Changing a nanobody against glutamyl-tRNA amidotransferase

The target is a glutamyl-tRNA amidotransferase, possibly a single domain, from the Bacteroidota/Chlorobiota group: MLIETIRKDMQKAKMAKETVKANLLSTLYAEIFTQSKSGKEMTEDDEFKIIRKFIKNADDTIALGVSEEAVTKLNEEKKILEAYLPAQLSKEKIEEIITSLVAEGKTMKEIMPYFKENHNGLYDGRMVSEIVKAKTA

The starting binder is a nanobody of 114 residues: QVQLVETGGGLVQPGGSLRLSCTASGFTVEDYHMTWYRQAPGKQRELVAVILDDDDERNYTDSVRGRFTISRDNTKNMVYLQMNSLKPEDTAVYYCNVDFFLSWGQGTQVTVSS

Here is the predicted structure of the unmutated complex.
């Protein structure tokens, strides 16, 4: 359960006086806890979705045009959040998978669902589409 | 338990002013980025203003820059949005937020109408 890992990491950050991390994880924990009380069973995918929305909100704050110092701190917060997400597939790994699927005779119509079925949330869909186009041209 | 309660909305004429208040409980506003968002009917919620943790750095979306001022009172654990020179386009429900939180309060309605 990701929420329990976050709670423990929050307490460790508080004890270590890592203020930025402790405060960030406190609000993330509170959000996941609040949504877990909505009467719907919380899944790990629901927790990842919350974390990605936190990252988006941090990006929106950066986009307002804050100082370089503030951007650095907000990017530090984003890194802390990203550490809870599953590892993204590298471009090299995506190319490897697509090359194998193309060698099997798969087309865009088959490759895009393959990524959704087998690697959901771990890839940039635009990148996959561009690589497929390049390898099937 | 994190709670944010927005007050101070109302009906005001164009060119008028309002001060919105956000009462926070469950955390200390000084320690977090605090923001105001707004949502007009039929539109997506948009970020309006931010006051950053520790250094009180402030910024605003372009449509309100120079007219709105975000501030906080750490002794009362409150955040404010001073809105001057109000326009009909500012009509929305206004929400206060902490850090990157996603659970919204009821908000406070601001209506700018002649």
């Amino acid at each position: 359960m990701l929420i329990e890992t976050i709670r423990k990491d929050m307490q460790k950050a508080k004890m270590a006086k890592e203020t930025v991390k402790a405060n960030l994880l406190s609000t993330l924990y509170a959000e996941i806890f609040t949504q877990s009380k909505s009467g719907k069973e919380m899944t790990e995918d629901d927790e990842f979705k919350i974390i990605r929305k936190f990252i988006k909100n941090a990006d929106d704050t950066i986009a307002l045009g804050v100082s370089e110092e503030a951007v650095t701190k907000l990017n530090e917060e984003k890194k802390i959040l990203e550490a809870y997400l599953p590892a993204q597939l590298s471009k090299e790994k995506i190319e490897e998978i697509i090359t194998s699927l193309v060698a099997e005779g798969k087309t865009m119509k088959e490759i895009m669902p393959y990524f959704k079925e087998n690697h959901n949330g771990l890839y940039d869909g635009r990148m996959v589409s561009e690589i497929v186009k390049a390898k099937t041209a | 338990q994190v709670q944010l309660v927005e007050t101070g909305g109302g009906l005001v004429q164009p060119g008028g002013s309002l001060r919105l208040s956000c009462t926070a409980s469950g955390f200390t506003v000084e320690d977090y980025h605090m923001t105001w968002y707004r949502q007009a009917p039929g539109k997506q919620r948009e970020l309006v203003a931010v006051i950053l943790d520790d250094d009180d750095e402030r910024n605003y979306t372009d449509s309100v820059r120079g007219r709105f001022t975000i501030s906080r009172d750490n002794t009362k654990n409150m955040v404010y949005l001073q809105m001057n020179s109000l326009k009909p386009e500012d009509t929305a429900v206004y929400y206060c937020n902490v850090d990157f939180f996603l659970s919204w309060g009821q908000g406070t309605q601001v209506t700018v109408s002649s």

The site is mostly helical. On the target, Leu24, Phe54, Ala58, Leu64 and Leu74 offer nonpolar surface among polar and charged residues such as Asn23, Thr27, Glu31, Lys73 and Glu77, with a short loop at Gly65 to Ser67. All structures and outcomes here are computed from models of the complex, and none is measured. Numbering runs sequentially along each chain, without an antibody scheme. Each round changes the nanobody and is judged against the incumbent, the leading design at that point.

Round 1. The changes p.Tyr32Arg and p.His33Met alter CDR1, where Tyr32 rests against the target's Asn23 and Thr27, and His33 touches Leu74 and hydrogen bonds to Glu77. The modelled interface deteriorates sharply. Arg32 stays against Asn23 and hydrogen bonds to Ser26 and Thr27, but Met33 only grazes Thr61 and Leu74. Losing the aromatic ring, the bond to Glu77, or both probably costs more than the new bonds return.

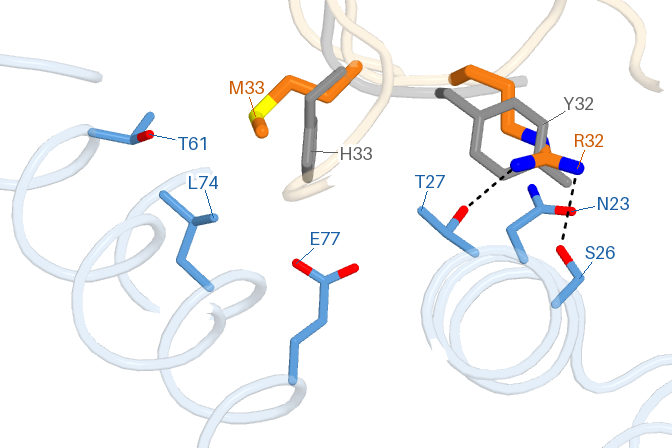
The changes p.Tyr32Arg and p.His33Met near target Asn23, Thr27 and Glu77, with old side chains gray, new ones orange and target residues blue. Here and below, any dashes link polar atoms that lie close in one sampled model; the discussion ignores those that don't recur across predictions.

Round 2. Tryptophan enters at both sites in p.Glu57Trp and p.Leu102Trp. The binder's Glu57 hydrogen bonds to the target's Ser67, while Leu102 lies against Glu31, Ile50, Lys53 and Phe54. A large deterioration follows, and the model cannot place the variant reliably. Lost hydrogen bonding or excess bulk could be responsible.

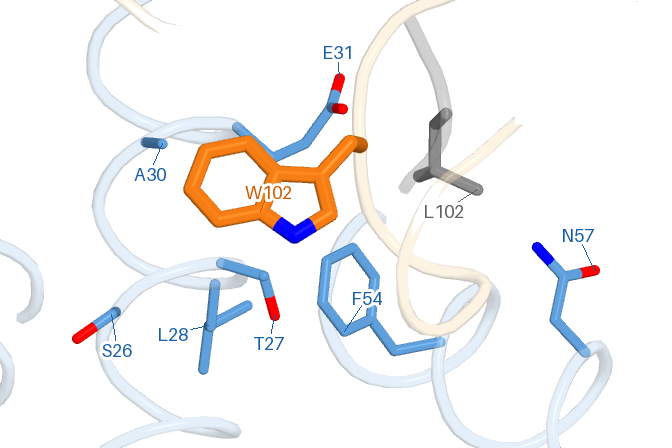
The change p.Leu102Trp, overlaid on the incumbent's pose, near target Ala30, Glu31 and Phe54.

Round 3. Next come p.Tyr32Trp, enlarging the ring beside the target's Asn23 and Thr27, and p.Phe100Gln in CDR3. Phe100 nestles among the target's Leu24, Phe54, Asn57, Ala58, Leu74 and Glu77. The modelled interface deteriorates severely, leaving no dependable pose. A polar amide seems ill suited to that largely hydrophobic pocket, though Trp32 may share the blame.

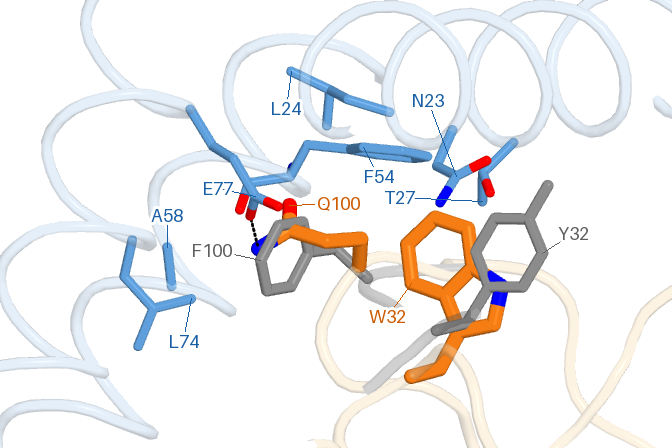
The changes p.Phe100Gln and p.Tyr32Trp among target Asn23, Leu24, Thr27 and Phe54.

Round 4. In CDR3, p.Phe101Arg replaces a ring lying against the target's Ala30 and Glu31, and p.Leu102Gly removes the side chain that meets Glu31, Ile50, Lys53 and Phe54. The modelled interface improves, and both changes are carried forward. Arg101 forms a salt bridge with Glu31 and touches Phe54, while Gly102 merely brushes Glu31. Pairing a positive charge with the acid is the likely gain, but neither change is tested alone.

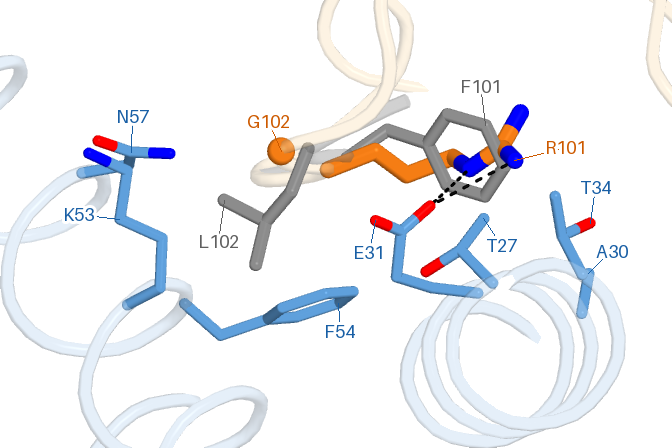
The changes p.Phe101Arg and p.Leu102Gly near target Ala30, Glu31 and Phe54.

Round 5. The change p.Leu52Phe enlarges a CDR2 residue in faint contact with the target's Thr61, Val66 and Ala70, and p.Arg101Lys alters the partner of Glu31. The modelled interface deteriorates badly, with no trustworthy placement. Lysine keeps the charge but lacks arginine's reach and hydrogen-bonding geometry. That may matter, as may the added bulk at 52.

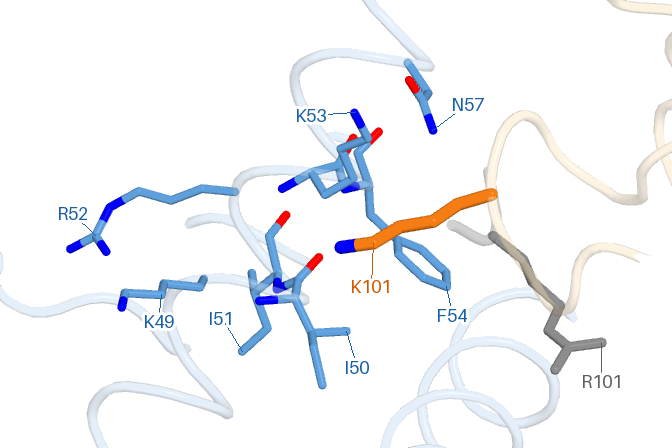
The change p.Arg101Lys, overlaid on the incumbent's pose, with target Ile50, Lys53 and Phe54.

Round 6. This round combines p.Asp99Leu with p.Phe100Tyr. Asp99 hydrogen bonds to the target's Thr27 but lies near the like charge of Glu77, and Phe100 fills its pocket with a backbone bond to Asn57. The result is a steep deterioration. Leu99 touches Asn57, and Tyr100 hydrogen bonds to Glu77 but gives up Asn57 and Leu74. The binder's Tyr32 also loses Thr27. Accommodating the hydroxyl may displace the ring and its neighbours.

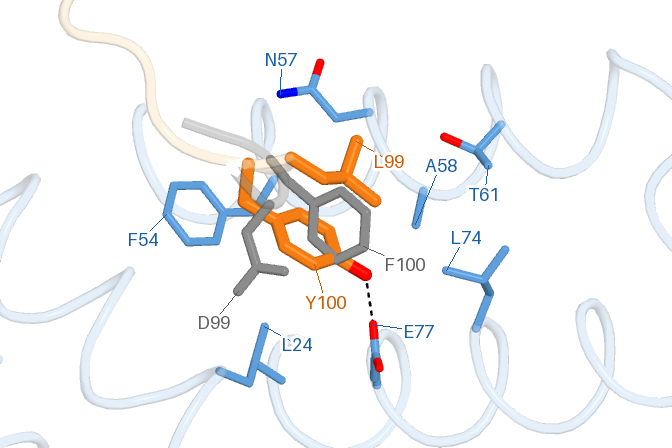
The changes p.Phe100Tyr and p.Asp99Leu among target Leu24, Phe54, Asn57 and Glu77.

Round 7. On its own, p.Val50Gly removes a CDR2 side chain seated against the target's Thr61 and Leu64. The modelled interface deteriorates greatly, and no convincing pose remains. Valine probably supplies necessary hydrophobic packing, and glycine may also loosen the binder's strand.

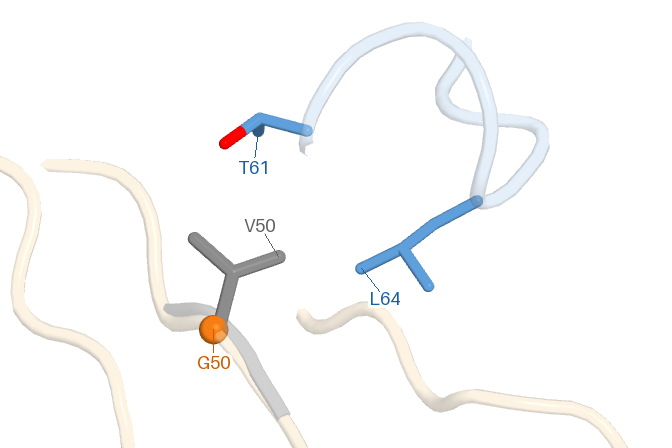
The change p.Val50Gly, overlaid on the incumbent's pose, beside target Thr61 and Leu64.

Round 8. With p.Tyr32Thr and p.Phe100Ala, small side chains replace the ring beside the target's Asn23 and Thr27 and the ring between Leu24, Phe54 and Leu74. The deterioration is large and the binder's position uncertain. Alanine would leave the pocket mostly empty, and threonine would cover less surface than tyrosine. Their separate costs are unknown.

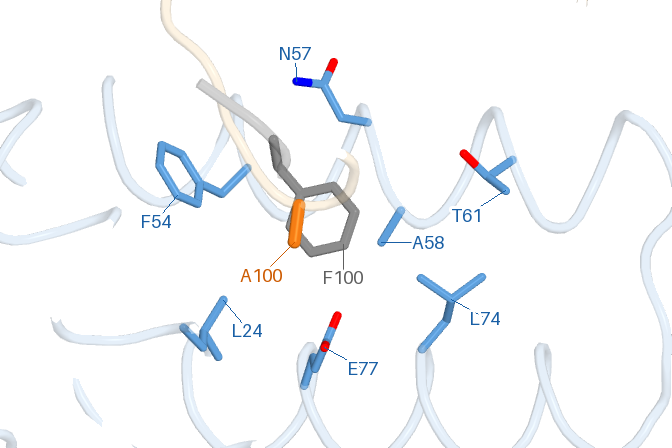
The change p.Phe100Ala among target Leu24, Phe54, Ala58 and Leu74.

Round 9. Leucine is introduced by p.His33Leu and p.Val98Leu. His33 contacts the target's Leu74 and bonds to Glu77, whereas Val98 only skims Thr27. The modelled interface deteriorates heavily and yields no reliable pose. Like methionine earlier, leucine cannot supply histidine's hydrogen bond, a plausible cause, although Leu98 could also disturb CDR3.

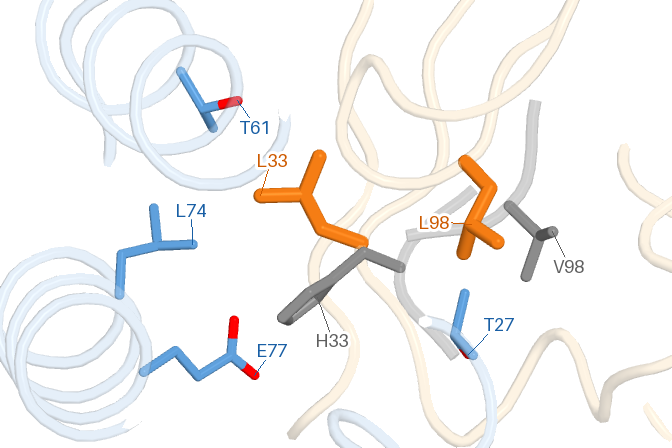
The changes p.His33Leu and p.Val98Leu near target Thr27, Leu74 and Glu77.

Round 10. Here p.Asp99Leu is tried alone, replacing the acid that bonds to the target's Thr27 and sits near Glu77. The modelled interface is essentially unchanged, so the incumbent stays. Leu99 touches Asn57 and bonds to it through the backbone, while the binder's Phe100 and Asp31 lose their backbone bonds to Asn57 and Asn23. Gains and losses apparently balance. This points to Tyr100, alone or in combination, as the trouble in round 6.

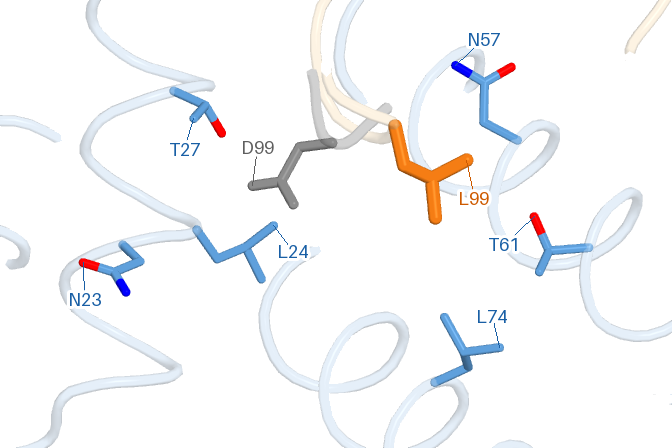
The change p.Asp99Leu near target Thr27, Asn57 and Thr61.

Round 11. The change p.Phe100Tyr adds a hydroxyl to the ring beside the target's Leu24 and Phe54, and p.Arg101Phe replaces the arginine paired with Glu31. The modelled interface deteriorates drastically, with no settled docking. The result fits a pocket that dislikes tyrosine, but removing the salt bridge could contribute too.

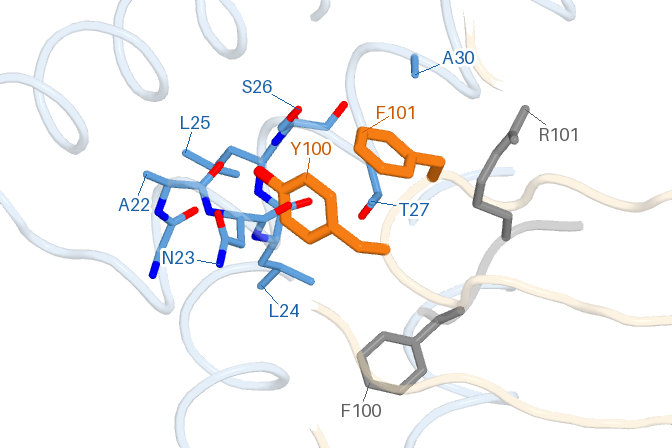
The changes p.Phe100Tyr and p.Arg101Phe, overlaid on the incumbent's pose, near target Asn23, Leu24 and Thr27.

Round 12. A lone change, p.Tyr32Ser, shrinks the residue lying against the target's Asn23 and Thr27. A large deterioration results. Ser32 makes no lasting contact, and elsewhere the binder's Phe100 loses Leu24 and its Asn59 loses Leu64. Tyrosine therefore seems to help seat the whole binder, which may partly explain the earlier losses involving this position.

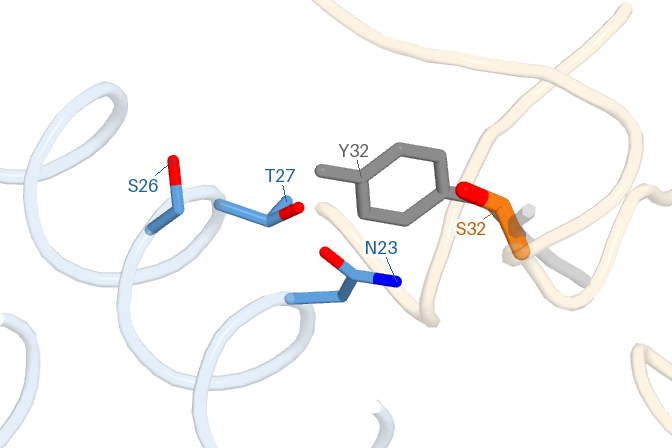
The change p.Tyr32Ser beside target Asn23, Ser26 and Thr27.

Round 13. In CDR2, p.Asp53Ser replaces an acid that forms a salt bridge with the target's Lys73 but also lies close to Glu77. The modelled interface improves, and Ser53 joins the incumbent. Serine has no persistent contact with the target, so the gain probably comes from relieving repulsion. The neighbouring Asp54 pairs with Lys73 in this design, which may make Asp53 dispensable.

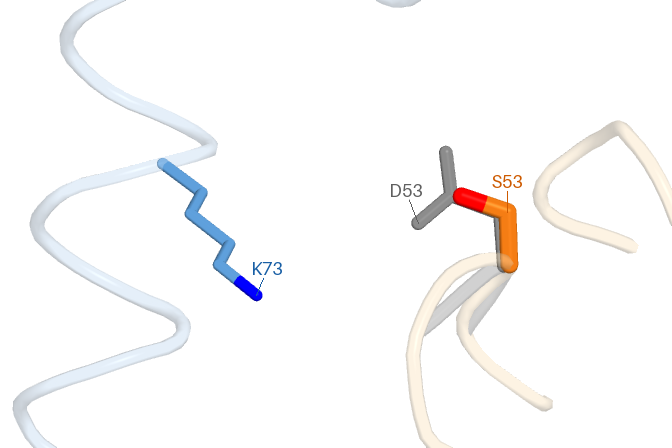
The change p.Asp53Ser beside target Lys73.

Round 14. The change p.Asp54Tyr replaces that partner of Lys73, while p.Gly102Leu restores the original side chain where glycine only brushes the target's Glu31, Lys53, Phe54 and Asn57. The modelled interface improves, and both changes are kept. Tyr54 lies along Ala70, Lys73 and Leu74, hydrogen bonding to Glu77 and the backbone of Lys73. Leu102 regains its packing, including Ile50, and its backbone bond to Glu31. The binder's Arg101 adds contact with Ala30 and a hydrogen bond to Thr34. Broader packing at both sites plausibly outweighs the lost salt bridge, though the credit cannot be divided.

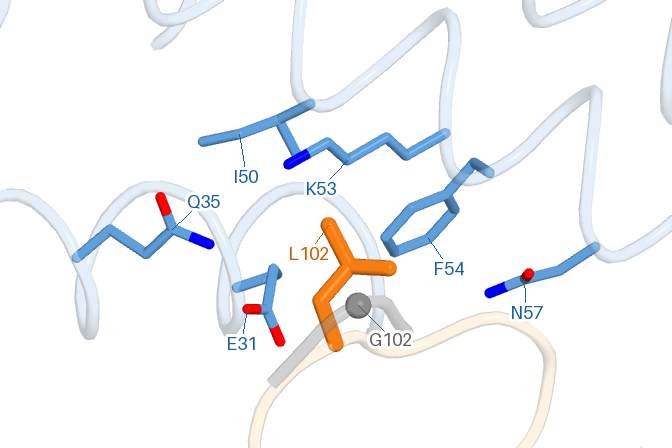
The change p.Gly102Leu among target Glu31, Ile50, Lys53 and Phe54.

Round 15. Now p.Leu52Phe is paired with p.Arg101Thr. Leu52 touches the target's Val66, and Arg101 spans Thr27, Ala30, Glu31 and Thr34. The modelled interface deteriorates, so the incumbent stands. Phe52 extends to Thr61, Ala70 and Leu74, but the binder's Tyr54 loses Leu74. Thr101 touches Thr27 and Phe54, without the salt bridge or the bond to Thr34. Those missing polar contacts, or competition between Phe52 and Tyr54, could explain the decline.

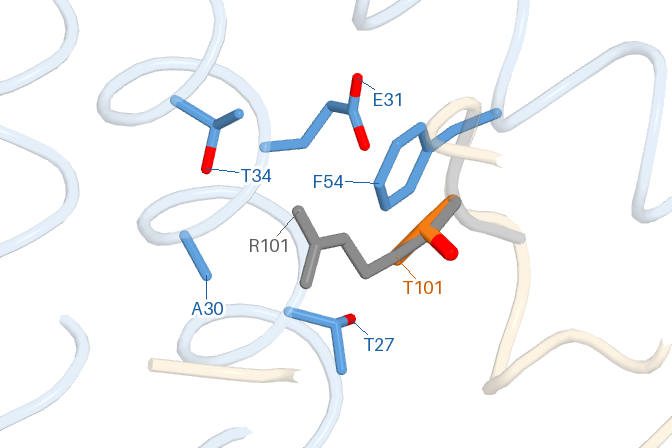
The change p.Arg101Thr near target Thr27, Glu31, Thr34 and Phe54.

The best design overall comes from round 14 and differs from the start by p.Asp53Ser, p.Asp54Tyr and p.Phe101Arg. Its modelled interface is greatly improved and confidently predicted.

Its sequence is: QVQLVETGGGLVQPGGSLRLSCTASGFTVEDYHMTWYRQAPGKQRELVAVILSYDDERNYTDSVRGRFTISRDNTKNMVYLQMNSLKPEDTAVYYCNVDFRLSWGQGTQVTVSS

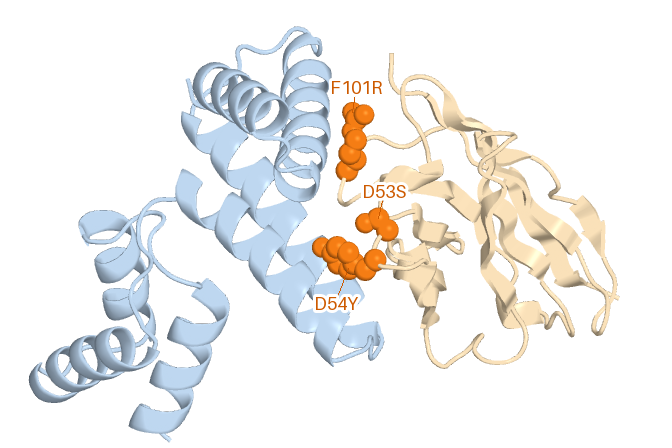
The final complex, with the target pale blue, the binder pale orange and side chains that differ from the start as orange spheres.

Against this target, the predictions favor hydrophobic and aromatic packing bordered by matched polar groups. The clearest needs on the binder are tyrosine at 32, against Asn23 and Thr27, and a nonpolar side chain such as valine at 50, against Thr61 and Leu64. Shrinking either alone is very costly. Evidence from paired changes favors phenylalanine at 100 in the pocket around Leu24 and Phe54, histidine at 33 facing Glu77, and arginine at 101 facing Glu31.

The predictions also favor neutral residues at 53 and 54, with serine at the former and a tyrosine reaching Lys73 and Glu77 at the latter. Leu102 packs well against Ile50 and Phe54, although glycine is tolerated alongside Arg101, and position 99 accepts aspartate or leucine. The features to avoid are an acid at 53 near Glu77, a smaller or more polar residue at 100 and, less certainly, added bulk at 52, 57 or 102.